# Swapping side chains in an antibody against a ribbon-helix-helix protein

The target was a putative DNA-binding ribbon-helix-helix protein from Alphaproteobacteria.

Target sequence: MIRKHSVSLHGHRTSFSLEDAFYDELKSLAERNGKTLAQQIRIIDDTRRPEVNLSSAIRLAVLANMKDRLSQQGVA

Starting antibody Fv, with VH and VL each numbered sequentially: VH: EVQLVQSGAEVKKPGSSVKVSCKASGVTFTFDYMHWVRQAPGQGLEWIGEIDPENGKTNYNQKFKDRATLTVDKSTSTAYMELSSLRSEDTAVYYCARAKLIYTQLYLLDIWGQGTLVTVSS VL: DIQMTQSPSSVSASVGDRVTITCKASQGIKKVLAWYQQKPGKSPKLLIYAGNMLHSGVPSRFSDSGSGTDFTLTISSLQPEDFATYFCQQSYLDPQTFGGGTKVEIK

The predicted pose of the binder on its target:
Amino acid sequence: MIRKHSVSLHGHRTSFSLEDAFYDELKSLAERNGKTLAQQIRIIDDTRRPEVNLSSAIRLAVLANMKDRLSQQGVA
Amino acid sequence: EVQLVQSGAEVKKPGSSVKVSCKASGVTFTFDYMHWVRQAPGQGLEWIGEIDPENGKTNYNQKFKDRATLTVDKSTSTAYMELSSLRSEDTAVYYCARAKLIYTQLYLLDIWGQGTLVTVSS
Amino acid sequence: DIQMTQSPSSVSASVGDRVTITCKASQGIKKVLAWYQQKPGKSPKLLIYAGNMLHSGVPSRFSDSGSGTDFTLTISSLQPEDFATYFCQQSYLDPQTFGGGTKVEIK
């Protein structure tokens, strides 16, 4: 299910829409990095390329994290 | 553990071509972009381009677009950079580097090859 | 192309000194910046990125700050192994570009 979420970025309320599974993985990513959810989203927003909107950047970050976890689980 | 091992030093004449190899050790060869960067003696770093090892798609620095060719061989986990029409100003150490895409679209060159010196002289 | 201007080009310092290196982008790049260390005869090594994200194994005496166009790398207490050349890199827009480098030398 897609849900709208709000976060404060640099003192401004910003919203984004994510499927529940991606939102759960975003929370897992933040925890893995030792960040709050808001901190993790701020990092993603601050480091995304200009052609990528925030929701897409978050999904791409989740994908990159999953690939990283797969490569760390080794060789099969 | 990903390691990048490059081919040995080369001495070339002006007008010729060079092809540098970069063999990756590890199971993640197709997950991350391979970048090529050069460093002329006593100078800074210059980005040549990148290749997606999964599908072979490339993106070149416009400065090199007409002379550089990046390829991969997935079966040997090896990337290649070919530079044609060599001139003396192409004398440099050529590096391959793995770009780790992390949660932010930030391309981090976290693993580098040892470098390949290409000397262009008559 | 986004030009990355580093300063100083070199700095002479003693063990224990605080060293600050600056990098200026010709246009805003948010925090899409990384710092590399290179010792003579060696390939570059990733240090720190995206505002104080230390790469694995990098000591906490390294820090960075900045957003937009003005960035700094700070070594809080210089150690013998820190004498090297340091480069910033932007990957915000293609082509990716590097600063000209800052050589940190023993005084």

The effect of every swap was inferred from computer predictions, so neither structures nor outcomes were measured.

## VL Val32 to Ala

VL Val32, in CDR-L1, rested against target Thr47. With Ala in its place, the design was predicted to bind more tightly and became the parent sequence, the base for further swaps.

Ala only grazed target Asp46 and Thr47, while VH Tyr103 gained contact with target Asn33. The smaller side chain may have let the antibody settle more favorably.

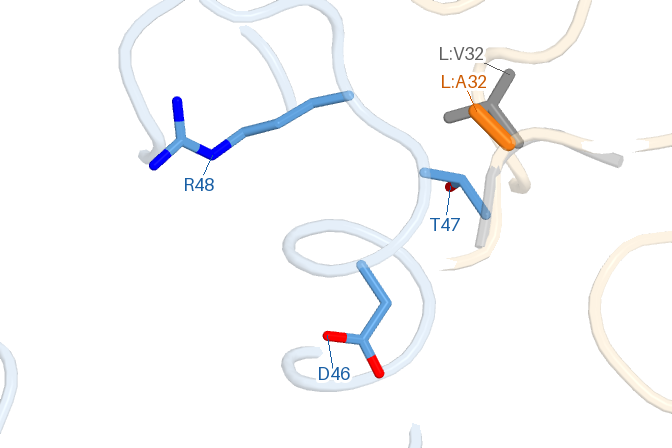
VL Val32 to Ala, with the old side chain in gray, the new one in orange and target Asp46, Thr47 and Arg48 in blue. Here and below, any dashes link polar atoms that lie close in one sampled model; the text counts only contacts that most of the models share.

## VH Ile102 to Leu and VL Asp94 to Tyr

VH Ile102, in CDR-H3, brushed target Ala64, and VL Asp94, in CDR-L3, formed a salt bridge with target Arg49. Predicted affinity was higher with Leu and Tyr, and both were carried forward.

Leu lay against target Asp68, and Tyr traded the salt bridge for packing on Arg49. VH Tyr103 and Gln105 gained backbone hydrogen bonds to target Gln40 and Thr47, respectively. CDR-H3 may have been better seated, though neither swap could be credited alone.

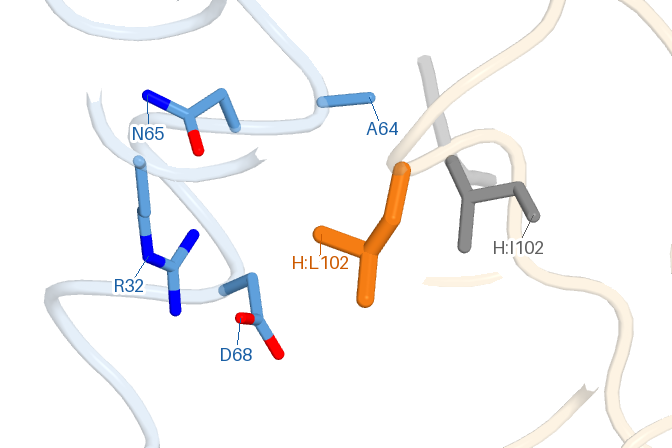
VH Ile102 to Leu, with target Arg32, Ala64, Asn65 and Asp68.

## VH Lys100 to Pro and VH Gln105 to Asn

In CDR-H3, Lys100 made a salt bridge with target Asp68. Gln105 touched target Thr47, Arg48 and Ala57, hydrogen bonding to Thr47 and Ala57. With Pro and Asn, predicted binding was far weaker, and the parent sequence stayed.

Pro made no lasting contact, and the shorter Asn kept only Arg48. Both the lost polar bonds and proline's constraint on the loop could have contributed.

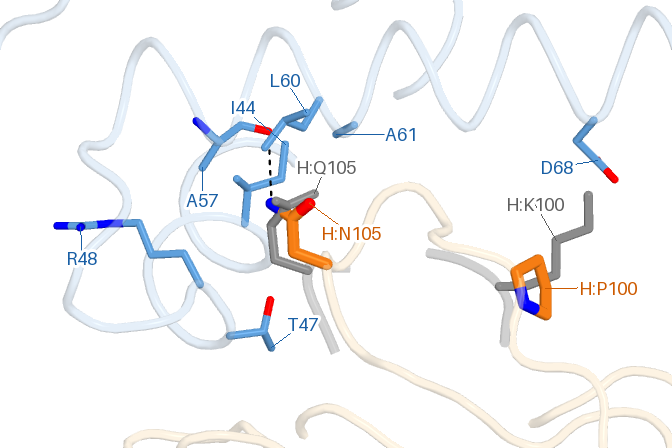
VH Lys100 to Pro and Gln105 to Asn, with target residues including Thr47, Arg48, Ala57 and Asp68.

## VH Gln105 to Asp and VL Met53 to Asn

Asp replaced VH Gln105 beside target Thr47, Arg48 and Ala57, while Asn replaced VL Met53, a CDR-L2 residue lying on target Ile43. The design was expected to be a much weaker binder and was set aside.

Asp only skimmed target Arg49, and Asn scarcely reached target Lys35 and Ile43. Short polar side chains were probably poor substitutes for glutamine's reach and methionine's hydrophobic surface.

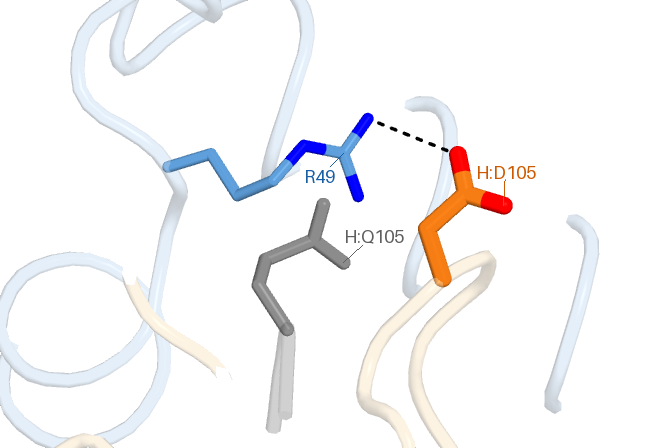
VH Gln105 to Asp near target Arg49, with the old binder overlaid on the new pose.

## VH Phe31 to Leu and VL Tyr92 to Phe

VH Phe31, in CDR-H1, lay against target Lys67 and Leu70, and VL Tyr92 against target Pro50. Swapping them to Leu and Phe gave much lower predicted affinity, so neither was kept.

VL Phe92 still met Pro50, but VH Leu31 made only a backbone hydrogen bond to Lys67. Losing the ring's packing in CDR-H1 was a plausible cause, although the missing tyrosine hydroxyl could also have mattered.

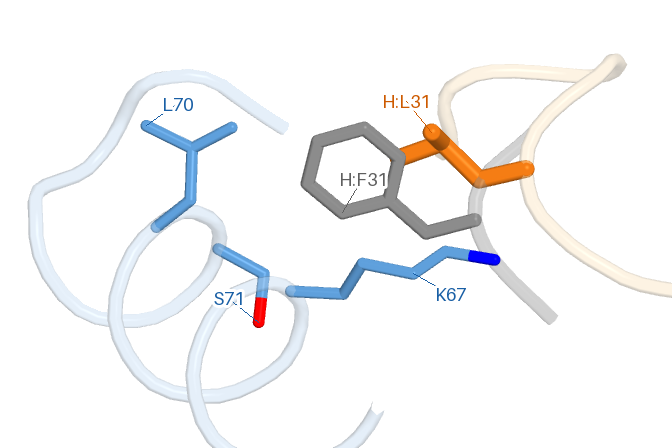
VH Phe31 to Leu, with target Lys67, Leu70 and Ser71.

## VH Thr104 to Glu

VH Thr104, in CDR-H3, sat against target Ile43 and Thr47. The Glu design was predicted to bind far more weakly, leaving the parent sequence unchanged.

Glu instead met target Leu60 and Ala64 and formed a salt bridge with target Lys67, while VH Tyr103 and Gln105 lost their backbone hydrogen bonds. The new charge pair apparently could not repay a displaced loop.

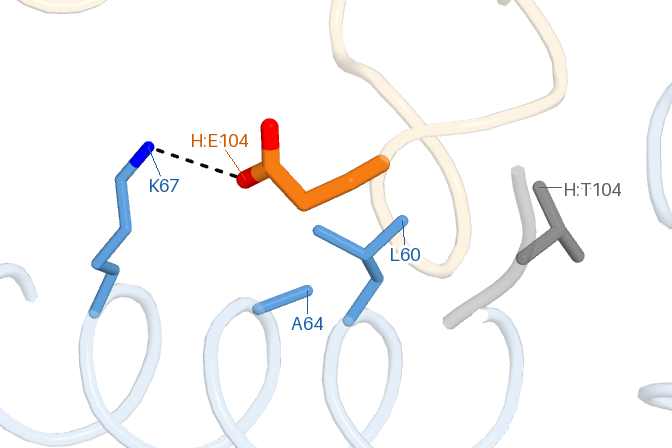
VH Thr104 to Glu near target Leu60, Ala64 and Lys67, with the old binder overlaid on the new pose.

## VH Thr104 to Leu

The same threonine, on target Ile43 and Thr47, was next swapped to Leu. Predicted binding was weaker, and Thr stayed.

Leu kept both contacts, yet the same neighboring backbone hydrogen bonds disappeared. This suggested that extra bulk disturbed the loop even without a charge.

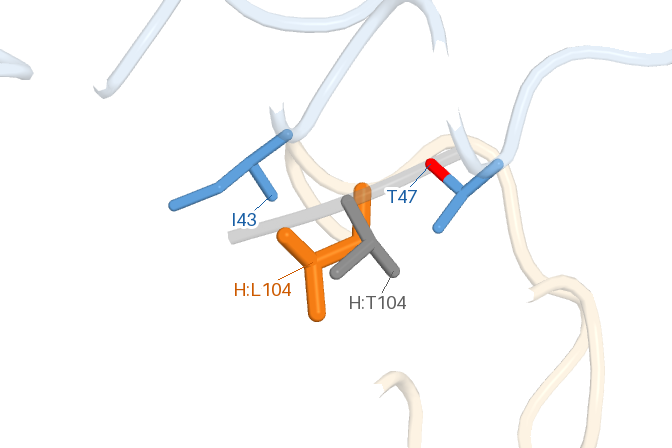
VH Thr104 to Leu, with target Ile43 and Thr47.

## VH Leu106 to Pro and VL Leu93 to Val

VH Leu106 touched target Thr47 from CDR-H3, and VL Leu93 touched target Pro50 from CDR-L3. With Pro and Val, the design was expected to be a weaker binder and was dropped.

Val retained its contact, whereas VH Pro106 had no stable partner, and the backbone hydrogen bonds to target Gln40 and Thr47 were lost. Proline may have distorted CDR-H3, but its effect was not isolated.

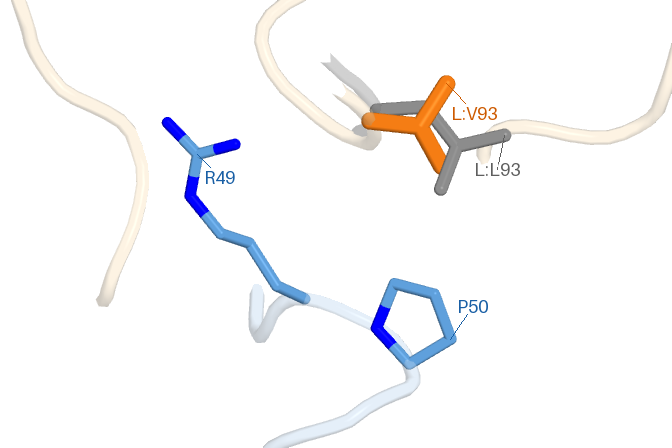
VL Leu93 to Val, with target Arg49 and Pro50.

## VH Thr104 to His and VL Met53 to Phe

VH Thr104 and VL Met53 both contacted target Ile43, with the threonine also on target Thr47. Predicted affinity was far lower with His and Phe, so the parent sequence stood.

Phe still reached Ile43, but His only brushed target Ile44, and CDR-H3 again lost its backbone hydrogen bonds to the target. A ring was perhaps too large for threonine's place, though Phe may have shared the cost.

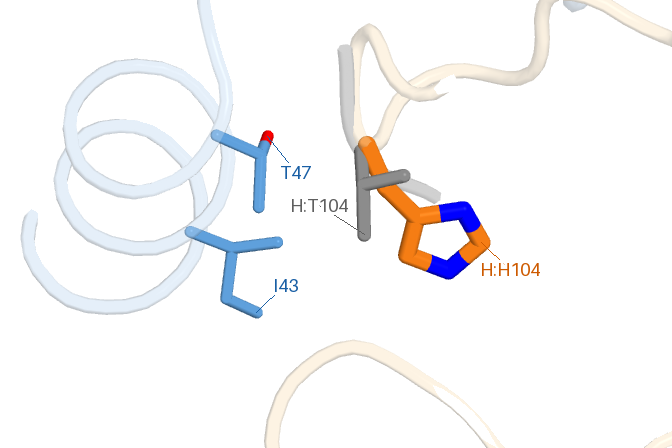
VH Thr104 to His, with target Ile43 and Thr47.

## VH Thr28 to Ile and VL Tyr94 to Asp

VH Thr28, in CDR-H1, lightly touched target Ser71, Val75 and Ala76, while VL Tyr94 leaned on target Arg49. With Ile and the starting Asp, the design was predicted to bind more tightly and became the parent sequence.

Asp restored the salt bridge to Arg49, and VL Ser91 regained a backbone hydrogen bond to that arginine. Charge pairing was a likely contributor. Ile only grazed Ser71, so its contacts did not explain any part it played.

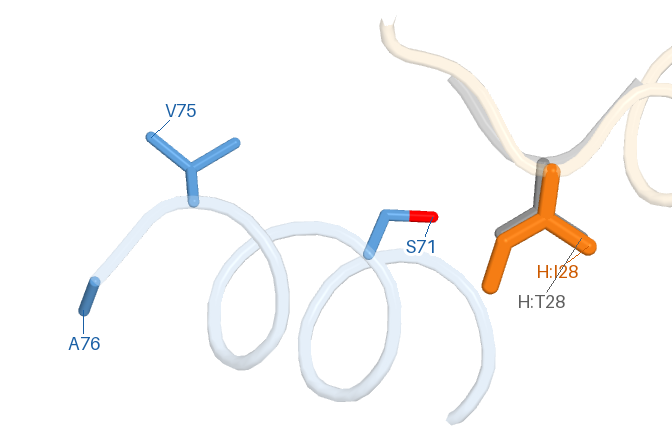
VH Thr28 to Ile, with target Ser71, Val75 and Ala76.

## VH Gln105 to Trp and VL Tyr92 to Gln

VH Gln105 now nestled among target Ile44, Thr47, Arg48 and Ala57, and VL Tyr92 rested on target Pro50. Predicted binding was weaker with Trp and Gln, and neither was retained.

Trp lay against target Val52 and Leu60 instead. VL Gln92 kept Pro50 and hydrogen bonded to the backbone of target Arg48. These gains may have been outweighed by contacts lost at VH Phe31, Leu101 and Tyr103.

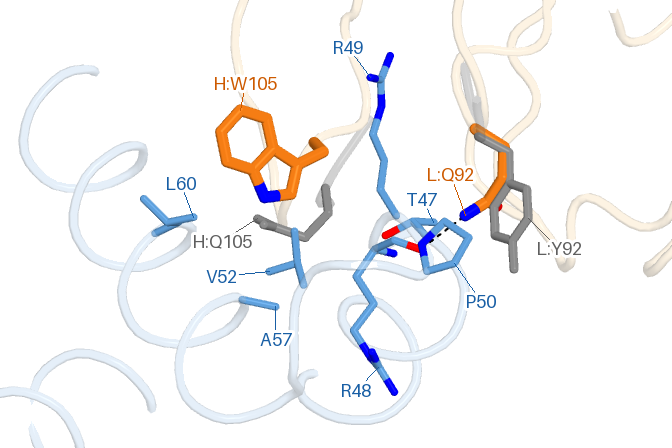
VH Gln105 to Trp and VL Tyr92 to Gln, with target residues including Arg48, Pro50, Val52 and Leu60.

## VH Phe31 to Thr and VL Lys30 to Tyr

VH Phe31 packed against target Lys67 and Leu70, with a backbone hydrogen bond to Lys67. VL Lys30, in CDR-L1, bonded to the backbone of target Asp45 and touched Asp46, close to the target's similarly charged Arg48. The Thr and Tyr design was expected to be a far weaker binder and was discarded.

Its placement on the target was too uncertain for contacts to explain the result.

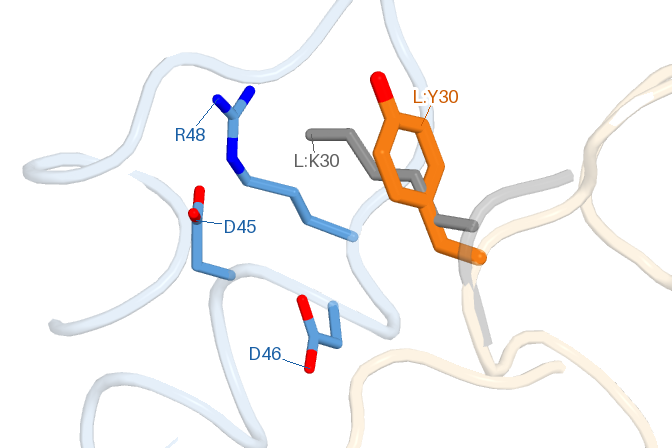
VL Lys30 to Tyr, with target Asp45, Asp46 and Arg48.

## VH Thr104 to Phe and VL Lys31 to Arg

Phe replaced VH Thr104 on target Ile43 and Thr47. Arg replaced VL Lys31, which held target Asp46 through packing and a hydrogen bond between backbones. Predicted affinity was much lower, and the parent sequence remained.

Arg added a salt bridge to Asp46, while Phe touched Ile43 and made a backbone hydrogen bond to Thr47. However, VH Tyr103 lost its hold on target Arg32 and Gln40, again consistent with bulk at VH position 104 unsettling the loop.

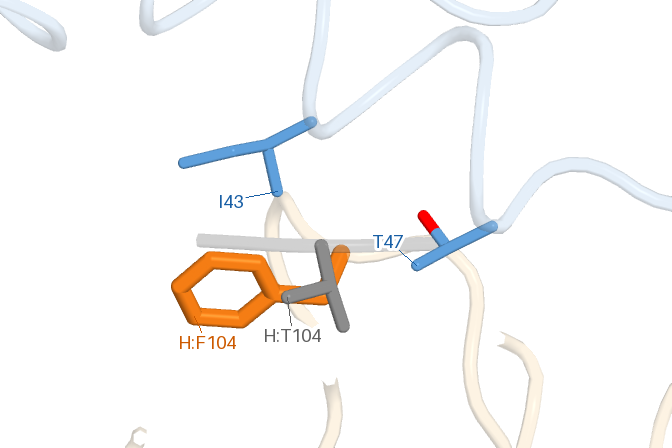
VH Thr104 to Phe, with target Ile43 and Thr47.

## VH Phe31 to Thr

VH Phe31, on target Lys67 and Leu70, was swapped to Thr alone. The design was predicted to bind more weakly and was not kept.

Thr made only glancing contacts, and new packing of VH Ile28 on target Leu70 and Ser71 seemingly could not replace the ring. The drop was smaller than when VL Lys30 to Tyr was included, implying that the VL swap had added its own cost.

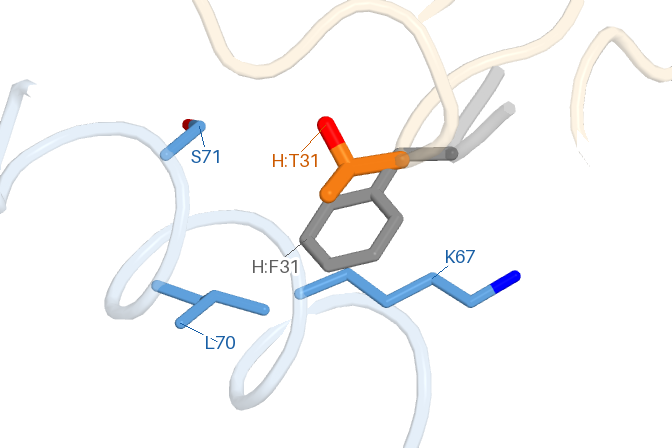
VH Phe31 to Thr, with target Lys67, Leu70 and Ser71.

## VH Thr104 to Arg and VH Gln105 to Trp

These CDR-H3 neighbors together covered target Ile43, Ile44, Thr47, Arg48 and Ala57. With Arg and Trp, predicted binding was weaker, so the parent sequence was retained.

Arg moved to target Leu60, and Trp packed broadly and hydrogen bonded to Thr47. Meanwhile, VH Leu101 lost target Ala64 and VH Phe31 lost its backbone hydrogen bond. Extensive local contact apparently came at the expense of the fit elsewhere.

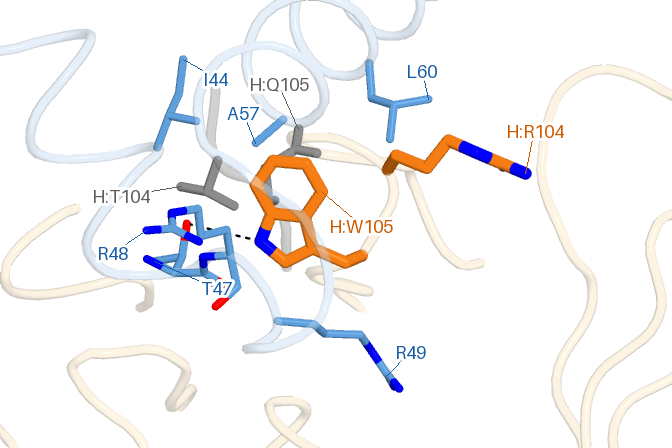
VH Thr104 to Arg and Gln105 to Trp near target Ile44, Thr47, Arg48, Arg49, Ala57 and Leu60, with the old binder overlaid on the new pose.

## What the predictions favored

The best design carried VH Thr28 to Ile, VH Ile102 to Leu and VL Val32 to Ala. It had a confidently modelled interface and was predicted to bind far more tightly than the start.

Its sequence was: VH: EVQLVQSGAEVKKPGSSVKVSCKASGVIFTFDYMHWVRQAPGQGLEWIGEIDPENGKTNYNQKFKDRATLTVDKSTSTAYMELSSLRSEDTAVYYCARAKLLYTQLYLLDIWGQGTLVTVSS VL: DIQMTQSPSSVSASVGDRVTITCKASQGIKKALAWYQQKPGKSPKLLIYAGNMLHSGVPSRFSDSGSGTDFTLTISSLQPEDFATYFCQQSYLDPQTFGGGTKVEIK

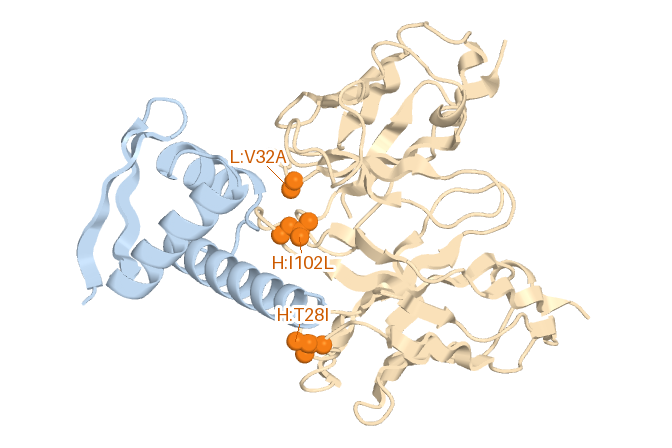
The final complex, with the target in pale blue, the binder in pale orange and side chains differing from the start as orange spheres.

CDR-H3 carried much of the interface. The predictions favored compact Thr at VH 104 against target Ile43 and Thr47, and long, neutral Gln at VH 105, though the latter was only changed in pairs. Around them, VH Tyr103 lay along target Leu29, Arg32 and Asn33, and positive VH Lys100 paired with target Asp68. In CDR-H1, aromatic Phe31 was preferred over smaller residues against target Lys67 and Leu70.

In VL, the favored design placed small Ala at position 32, Lys30 and Lys31 beside target Asp46, hydrophobic Met53 on target Ile43, Tyr92 and Leu93 on target Pro50, and acidic Asp94 opposite target Arg49.

The predictions argued against enlarging VH Thr104 or shrinking VH Phe31 and, less directly, against proline at VH 100 or 106 and Tyr at VL 30. They did not favor new salt bridges or broader packing that disturbed existing CDR-H3 contacts.